A nanobody against a Chloroflexota 4Fe-4S binding protein

The target was a 4Fe-4S binding protein from Chloroflexota, or possibly one domain of it. All structures and effects on binding described here were computed, and none has been tested by experiment.

Target sequence: MKFLAHKQEICDGCRKCEEVCSQLYFKTTDRNYSAIRINNNFNTYHAKKCTQCGECINMCTANAIYRDRNGVVRIDKKLCVGCMGCVGFCTELVMFYNDDQPTPFKCVACGACVKACPKHALEILVSQA

Starting nanobody: QVQLVESGGGLVRPGGSLRLSCAASGSSSTFDLMGWYRQAPGKQRELVARIFSYGETDYADSVKGRFTISRDNAKNAVYLQMNSLKPEDTAVYYCNALLVTETLPEYWGQGTQVTVSS

Modelled complex:
Amino acid sequence: MKFLAHKQEICDGCRKCEEVCSQLYFKTTDRNYSAIRINNNFNTYHAKKCTQCGECINMCTANAIYRDRNGVVRIDKKLCVGCMGCVGFCTELVMFYNDDQPTPFKCVACGACVKACPKHALEILVSQA
Amino acid sequence: QVQLVESGGGLVRPGGSLRLSCAASGSSSTFDLMGWYRQAPGKQRELVARIFSYGETDYADSVKGRFTISRDNAKNAVYLQMNSLKPEDTAVYYCNALLVTETLPEYWGQGTQVTVSS
């Protein structure tokens, strides 16, 4: 199972990862379009991003959510009907949407933020499922 | 110095097909995103199709089912197979590539003309 991991002890909260994610996928610097979100809790920086747990797969009545061969949970945009039920279902609150987009979005462990992080606080890991 | 060079444009009758190619030079890194945009006279440039280095694709609604984007990561090349062409597909087609670094450099080709006319 491929997923994004965050080393909070190294992270300085610069939010470059949010900017890169939003620019790569949506051509905007608006951080509401980032699938990774950095939260500051008393100067400790936590990254919110999809854990690839897959619990949303079975709740999608359109059968649009599936796990690929690398264990990454994906949304088939051809099958998604835009009901946004998975956004409310996600217990980690890392399934996102914006009103101008027809489908929700989440981290797909692409590694772009890893390449861009100046502190090297991010990495792509693989676990046995 | 990265350069994107398009090829494969031309004149074709309605219902015909063309295959566009774009090759990159001057980059040792695989582009994270490559794609095709088009601009018809008097209109804004619009996304036609894009493909990520990990293979996910997005298409404009107007071309879904007719156009197929693909890429060769080893060559830093991107291709657009255009089937069932219509007069409204007439435009200059631009290759686009984005490399994820701290600066997120974005590159554009010079464009290739596609004309669909009887």

Residues are numbered sequentially along each chain, not by an antibody scheme.

The starting design sat around target Leu24 and Tyr25, on a helix. Leu33 of CDR1 rested against Leu24, while Asp32 formed a salt bridge with target Lys115. In CDR2, Phe52 lay against Leu24 and Tyr25, Arg50 and Tyr54 made hydrogen bonds to Tyr25, and Glu56 and Asp58 paired with target Arg74 and Lys77, respectively. CDR3 ran along target Lys16, Val20, Gln23 and Leu24, reached Ala112 and Lys115, and paired its Glu106 with target Lys27.

In each round, a script made substitutions in the best design so far, the incumbent. Only a variant that outranked it was carried forward.

Round 1. R50Y, in CDR2, was predicted to impair binding severely. Arg50 had donated a hydrogen bond to the backbone of target Tyr25, whereas the variant could not be placed reliably on the target. A rigid tyrosine probably could not reproduce the reach of arginine's long, flexible side chain.

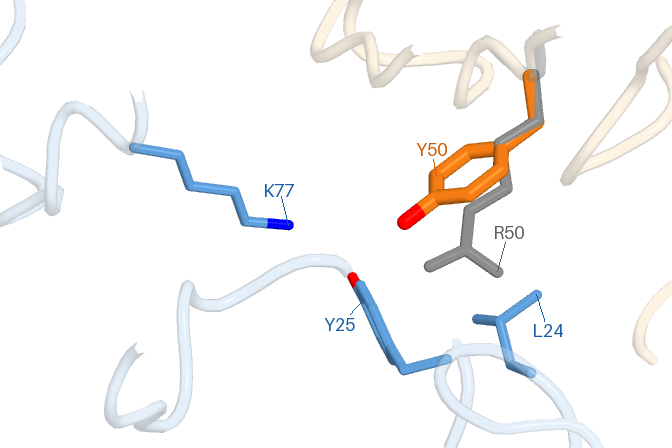
R50Y, overlaid on the earlier pose near target Leu24, Tyr25 and Lys77, with the old side chain gray, the new one orange and target residues blue. These views use one predicted model apiece and draw its polar contacts as dashes; the description keeps to bonds found in a majority of the models.

Round 2. L98D, in CDR3, was expected to reduce affinity greatly. Leu98 had only grazed target Leu24 and Lys27, yet with aspartate no dependable binding mode emerged. The cost of shielding a charge from water beside Leu24 may have outweighed any attraction to Lys27.

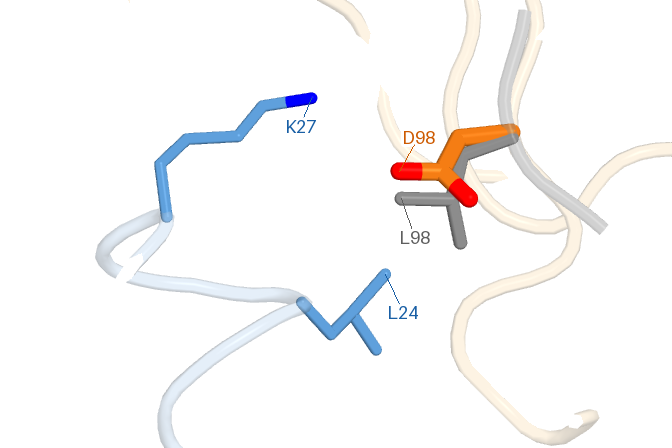
L98D, overlaid on the earlier pose, beside target Leu24 and Lys27.

Round 3. With F52L, in CDR2, the nanobody was predicted to bind far more weakly. Phe52 had covered target Leu24 and Tyr25, and its replacement left the docking uncertain. Leucine is also hydrophobic, so the ring's size and flat face seemed to matter.

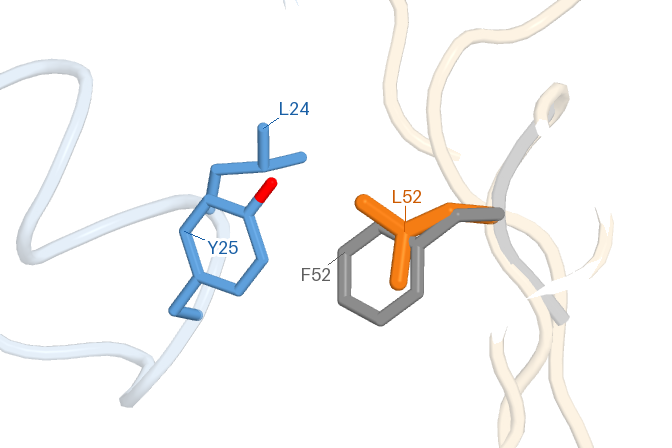
F52L beside target Leu24 and Tyr25.

Round 4. Y54G, also in CDR2, was predicted to be highly damaging. Tyr54 had hydrogen-bonded to target Tyr25 and leaned against Arg74 and Cys110, and the variant found no well-defined placement. Glycine removed the entire side chain and may also have loosened the loop.

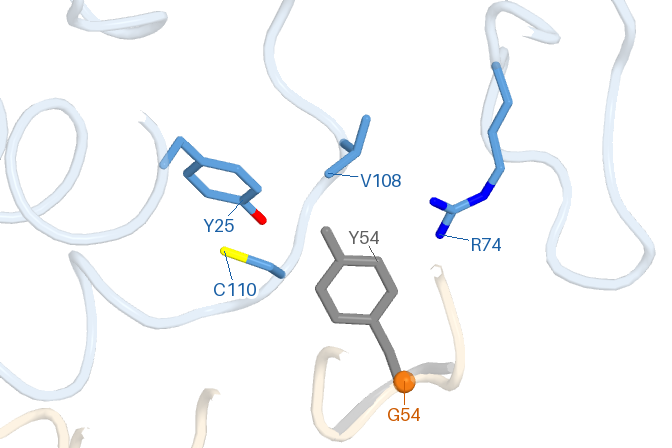
Y54G, overlaid on the earlier pose, with target Tyr25, Arg74, Val108 and Cys110.

Round 5. E102Y and L104I, both in CDR3, were together predicted to improve binding, and the pair was carried forward. Tyr102 kept the backbone hydrogen bond that glutamate had made to target Lys16, and added packing against Lys16 and Pro118. An aromatic ring suits both a lysine's aliphatic stem and a proline ring. Ile104 met target Val20 and Gln23, as leucine had, and binder Val100 gained contact with Val20. This round alone could not divide the credit.

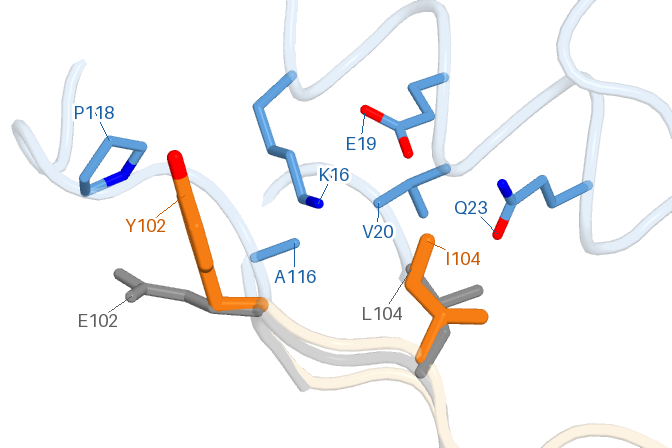
E102Y and L104I among target Lys16, Val20, Gln23 and Pro118.

Round 6. Reverting one of these substitutions, I104L, was expected to reduce affinity, so isoleucine stayed. Either side chain lay against target Val20 and Gln23. Isoleucine was thus favored in this background, although the contacts did not show why.

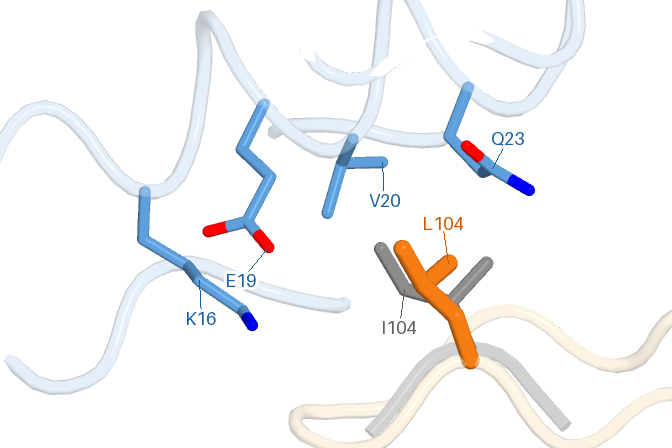
I104L beside target Lys16, Glu19, Val20 and Gln23.

Round 7. F52L, tried on the new incumbent, was again predicted to diminish binding sharply. In place of Phe52's fit against target Leu24 and Tyr25, there was no trustworthy model of the complex. The changes in CDR3 had apparently not relieved the need for this ring.

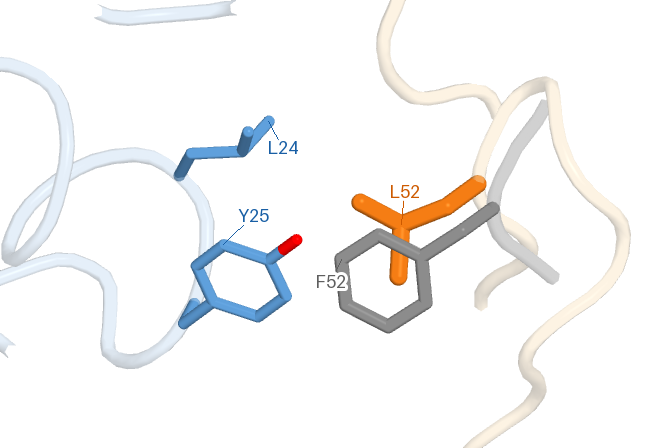
F52L with target Leu24 and Tyr25.

Round 8. L98V, in CDR3, was predicted to be advantageous and became part of the incumbent. Leucine had merely brushed target Gln23 and Leu24, whereas valine settled against Leu24. The shorter side chain made the fuller contact, suggesting a site better suited to a compact nonpolar group than to leucine or a charged aspartate.

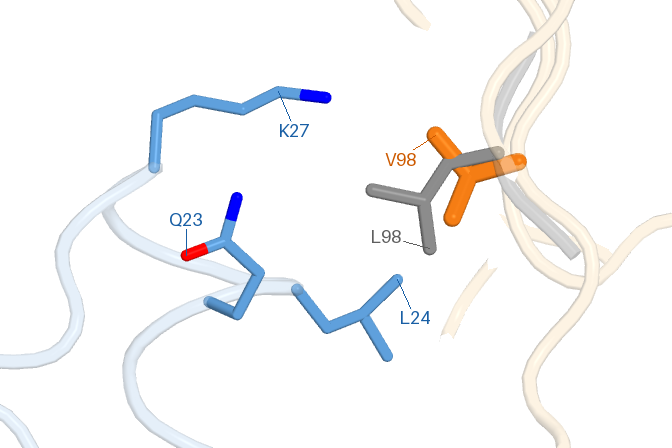
L98V near target Gln23, Leu24 and Lys27.

Round 9. Y54F in CDR2 and Y102F in CDR3 were jointly predicted to impair binding. Phe54 still touched target Tyr25 and Cys110, but lost the hydrogen bond to Tyr25 and the contact with Arg74. Phe102 retained tyrosine's interactions with target Lys16 and Pro118. The missing hydroxyl at position 54 was the likelier cause, though neither substitution was tried alone.

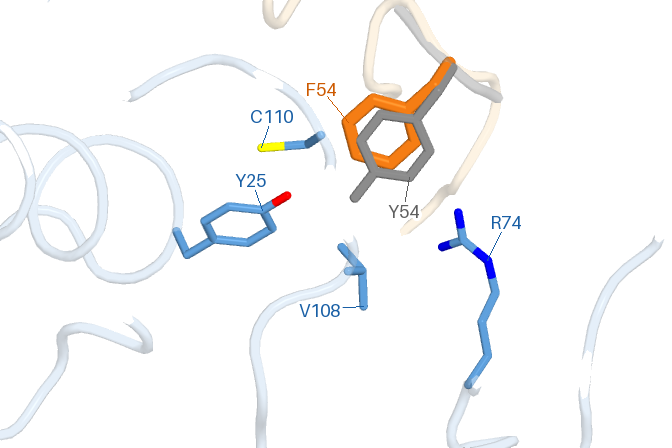
Y54F among target Tyr25, Arg74, Val108 and Cys110.

Round 10. Combining V100I and T101S in CDR3 gave a variant predicted to bind much more weakly. Ile100 kept valine's contacts with target Leu24 and Ala112, lost Val20, and gained packing and a backbone hydrogen bond with Lys115. Ser101, like threonine, only skimmed the target near Val20 and Ala116. The larger isoleucine may have displaced the loop, but these modest shifts did not explain so large a loss.

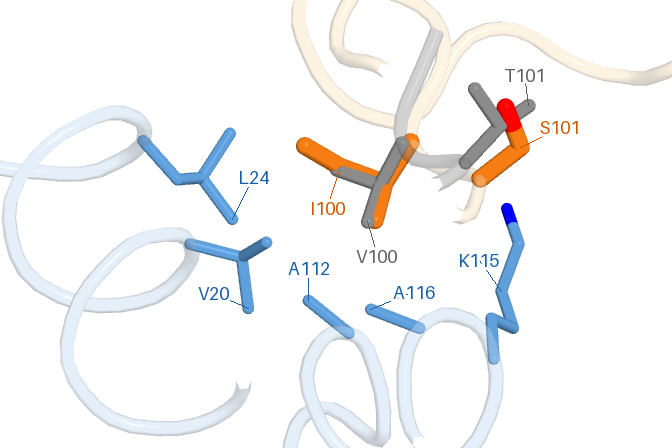
V100I and T101S with target Val20, Leu24, Ala112, Lys115 and Ala116.

Round 11. L33F in CDR1, together with E106K in CDR3, was predicted to be very damaging. Leu33 had rested on target Leu24 and Glu106 had paired with target Lys27, but the variant's position was unresolved. Phenylalanine could have crowded Leu24, and lysine could have turned an attraction into a repulsion. Either might have sufficed.

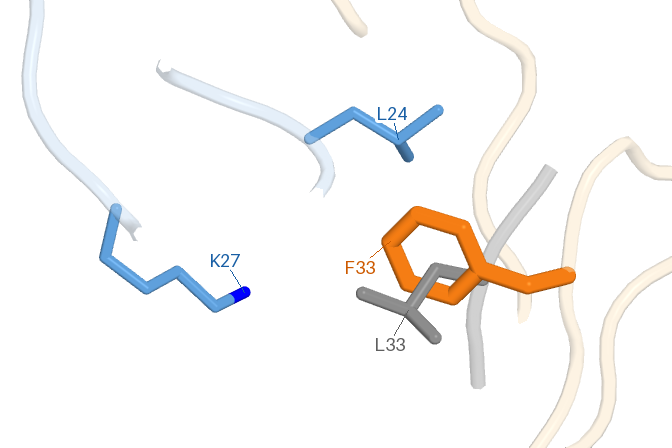
L33F beside target Leu24 and Lys27.

Round 12. L33Q was expected to reduce affinity substantially. Glutamine exchanged leucine's nonpolar contact with target Leu24 for a hydrogen bond to that residue's backbone, and the binder's framework Tyr37 gained a hydrogen bond to target Lys27. These polar gains evidently did not repay the loss of a hydrophobic partner for Leu24.

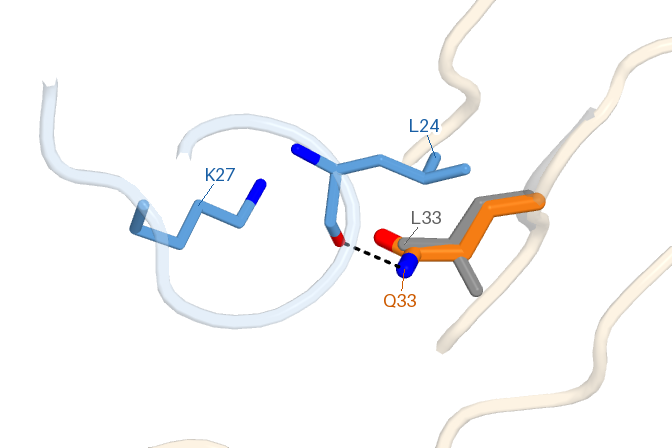
L33Q beside target Leu24 and Lys27.

Round 13. For F52P in CDR2 with V98L in CDR3, the prediction was a severe impairment of binding. Phe52 had lain against target Leu24 and Tyr25, and Val98 against Leu24, while the variant had no credible docked arrangement. Proline removed the aromatic ring and constrained the backbone, and leucine undid round 8. Both plausibly contributed.

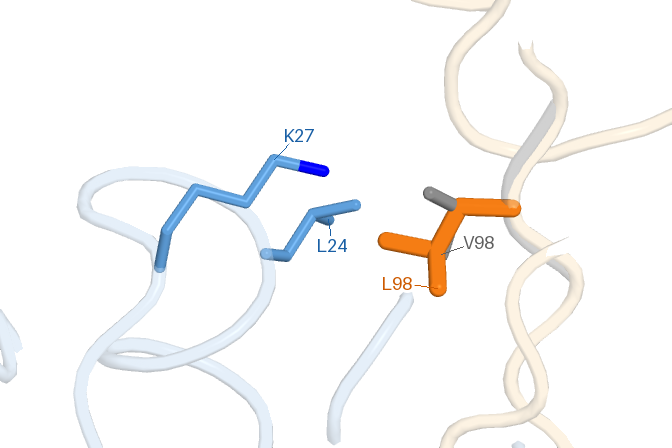
V98L, overlaid on the earlier pose, near target Leu24 and Lys27.

Round 14. I104Y and E106Y, both in CDR3, were predicted to diminish binding greatly. Tyr104 kept isoleucine's contacts with target Val20 and Gln23, lost Glu19, and hydrogen-bonded to the backbone of Leu24. Tyr106 gave up the salt bridge with target Lys27 and scarcely reached Gln23, while binder Tyr37 picked up a hydrogen bond to Lys27. The lost charge pair and the bulk of the rings were both possible causes.

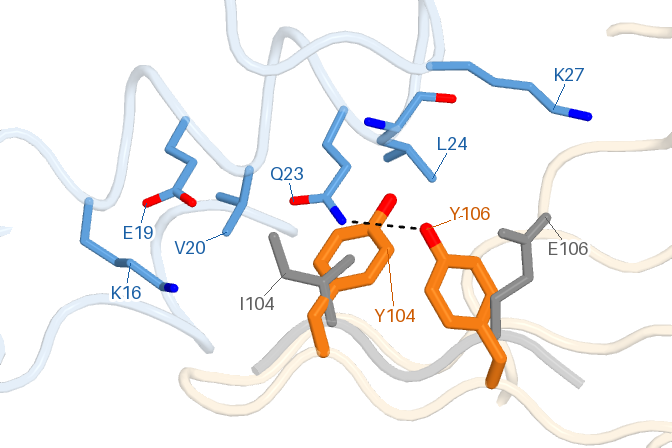
I104Y and E106Y with target Glu19, Val20, Gln23, Leu24 and Lys27.

Round 15. I104L and P105T, in CDR3, were together predicted to boost binding, giving a new incumbent. Where isoleucine had met target Glu19, Val20 and Gln23, Leu104 met Gln23 and Leu24. Neither proline nor threonine at position 105 made lasting contact, but the surrounding interface shifted. Binder Val100 gained a backbone hydrogen bond to target Lys115, Thr101 formed a backbone-to-backbone bond with target Ala116, and Asp32 came against target Leu24. Meanwhile, Val100 left Leu24 and Tyr102 lost its hydrogen bond to target Lys16. Since I104L alone had been unfavorable in round 6, removing proline may have let the loop reseat itself. However, P105T was never isolated, and Val98 had arrived in the interim.

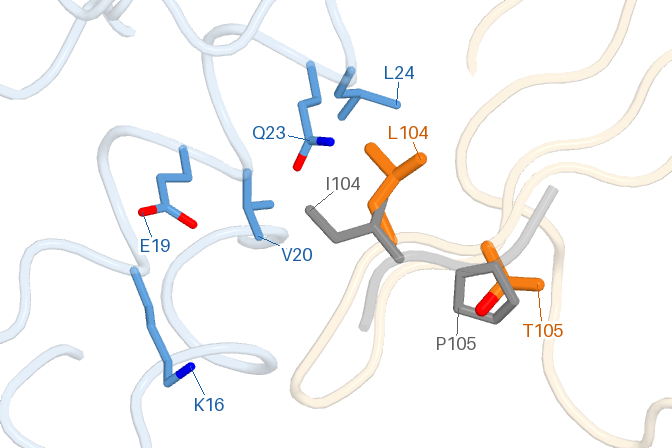
I104L and P105T near target Glu19, Val20, Gln23 and Leu24.

Round 16. F52E, in CDR2, was predicted to weaken binding markedly. Glutamate traded the ring's contact with target Tyr25 for a salt bridge with Arg74. Binder Glu56 gained a hydrogen bond to target Tyr66 and packing against Arg74, but approached the like-charged Asp68. Binder Tyr54 lost its hydrogen bond to Tyr25 and its contact with target Val108, and Asp32 left Leu24. The ring appeared to organize its neighbors in a way that a charge pair could not.

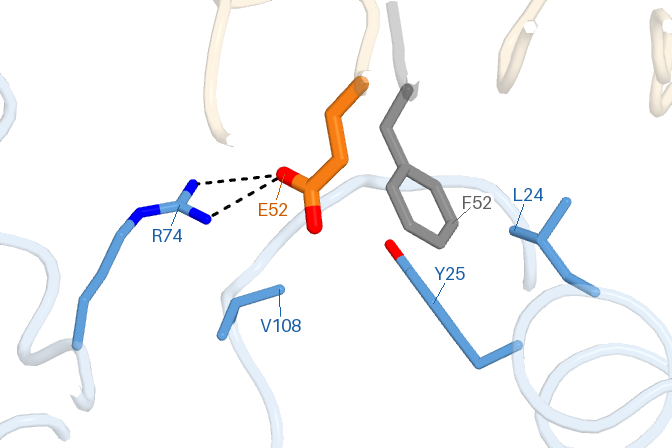
F52E with target Leu24, Tyr25, Arg74 and Val108.

Round 17. D32Y, in CDR1, was expected to reduce affinity steeply. Tyrosine still touched target Leu24 and added packing against Ala112 and a hydrogen bond to its backbone. However, the salt bridge with target Lys115 disappeared and the nanobody adopted a different pose. Aspartate's charge and small size had probably helped set the original orientation.

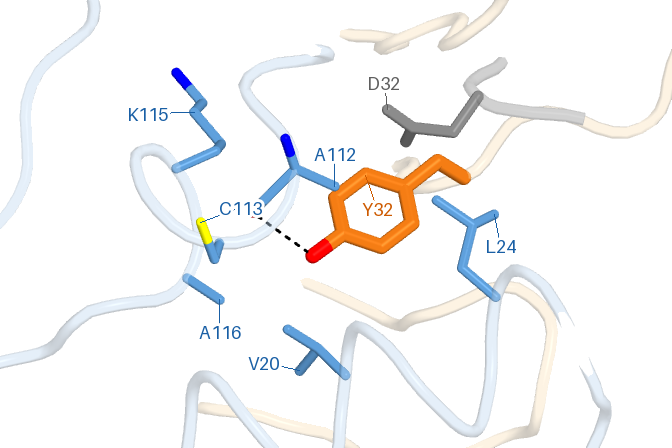
D32Y among target Leu24, Ala112 and Lys115.

The best design overall was that of round 15, which differed from the start by L98V, E102Y and P105T. It was predicted to bind far more tightly than the starting nanobody, with a confidently modeled interface.

Final nanobody: QVQLVESGGGLVRPGGSLRLSCAASGSSSTFDLMGWYRQAPGKQRELVARIFSYGETDYADSVKGRFTISRDNAKNAVYLQMNSLKPEDTAVYYCNAVLVTYTLTEYWGQGTQVTVSS

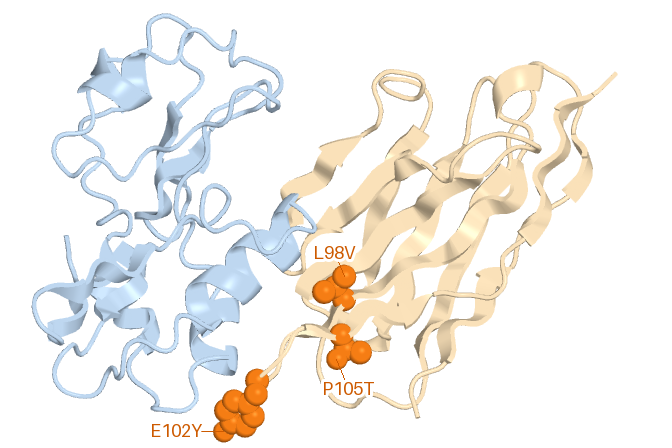
The final complex, with the target pale blue, the binder pale orange and the side chains that differ from the start as orange spheres.

The predictions favored a closely fitted, largely nonpolar cover for target Leu24 and Tyr25. On the binder, this meant leucine at position 33, a compact valine at 98 and an aromatic ring at 52, supported by hydrogen bonds from Arg50 and Tyr54. Around that core, they favored acidic residues facing the target's basic ones: Asp32 for Lys115, Glu56 and Asp58 for Arg74 and Lys77, and Glu106 for Lys27. Of these, only Asp32 was varied alone, and Glu56 and Asp58 were never varied.

In CDR3, the preferred arrangement placed Val100 against target Val20 and Ala112, Tyr102 against Pro118, and the loop's backbone within bonding distance of Lys115 and Ala116. Position 104 suited a branched aliphatic residue: isoleucine with Pro105, or leucine with Thr105 in the later background. The models argued against polar or charged side chains in the nonpolar core, against removing the rings at 52 and 54, and against giving up existing salt bridges for added bulk.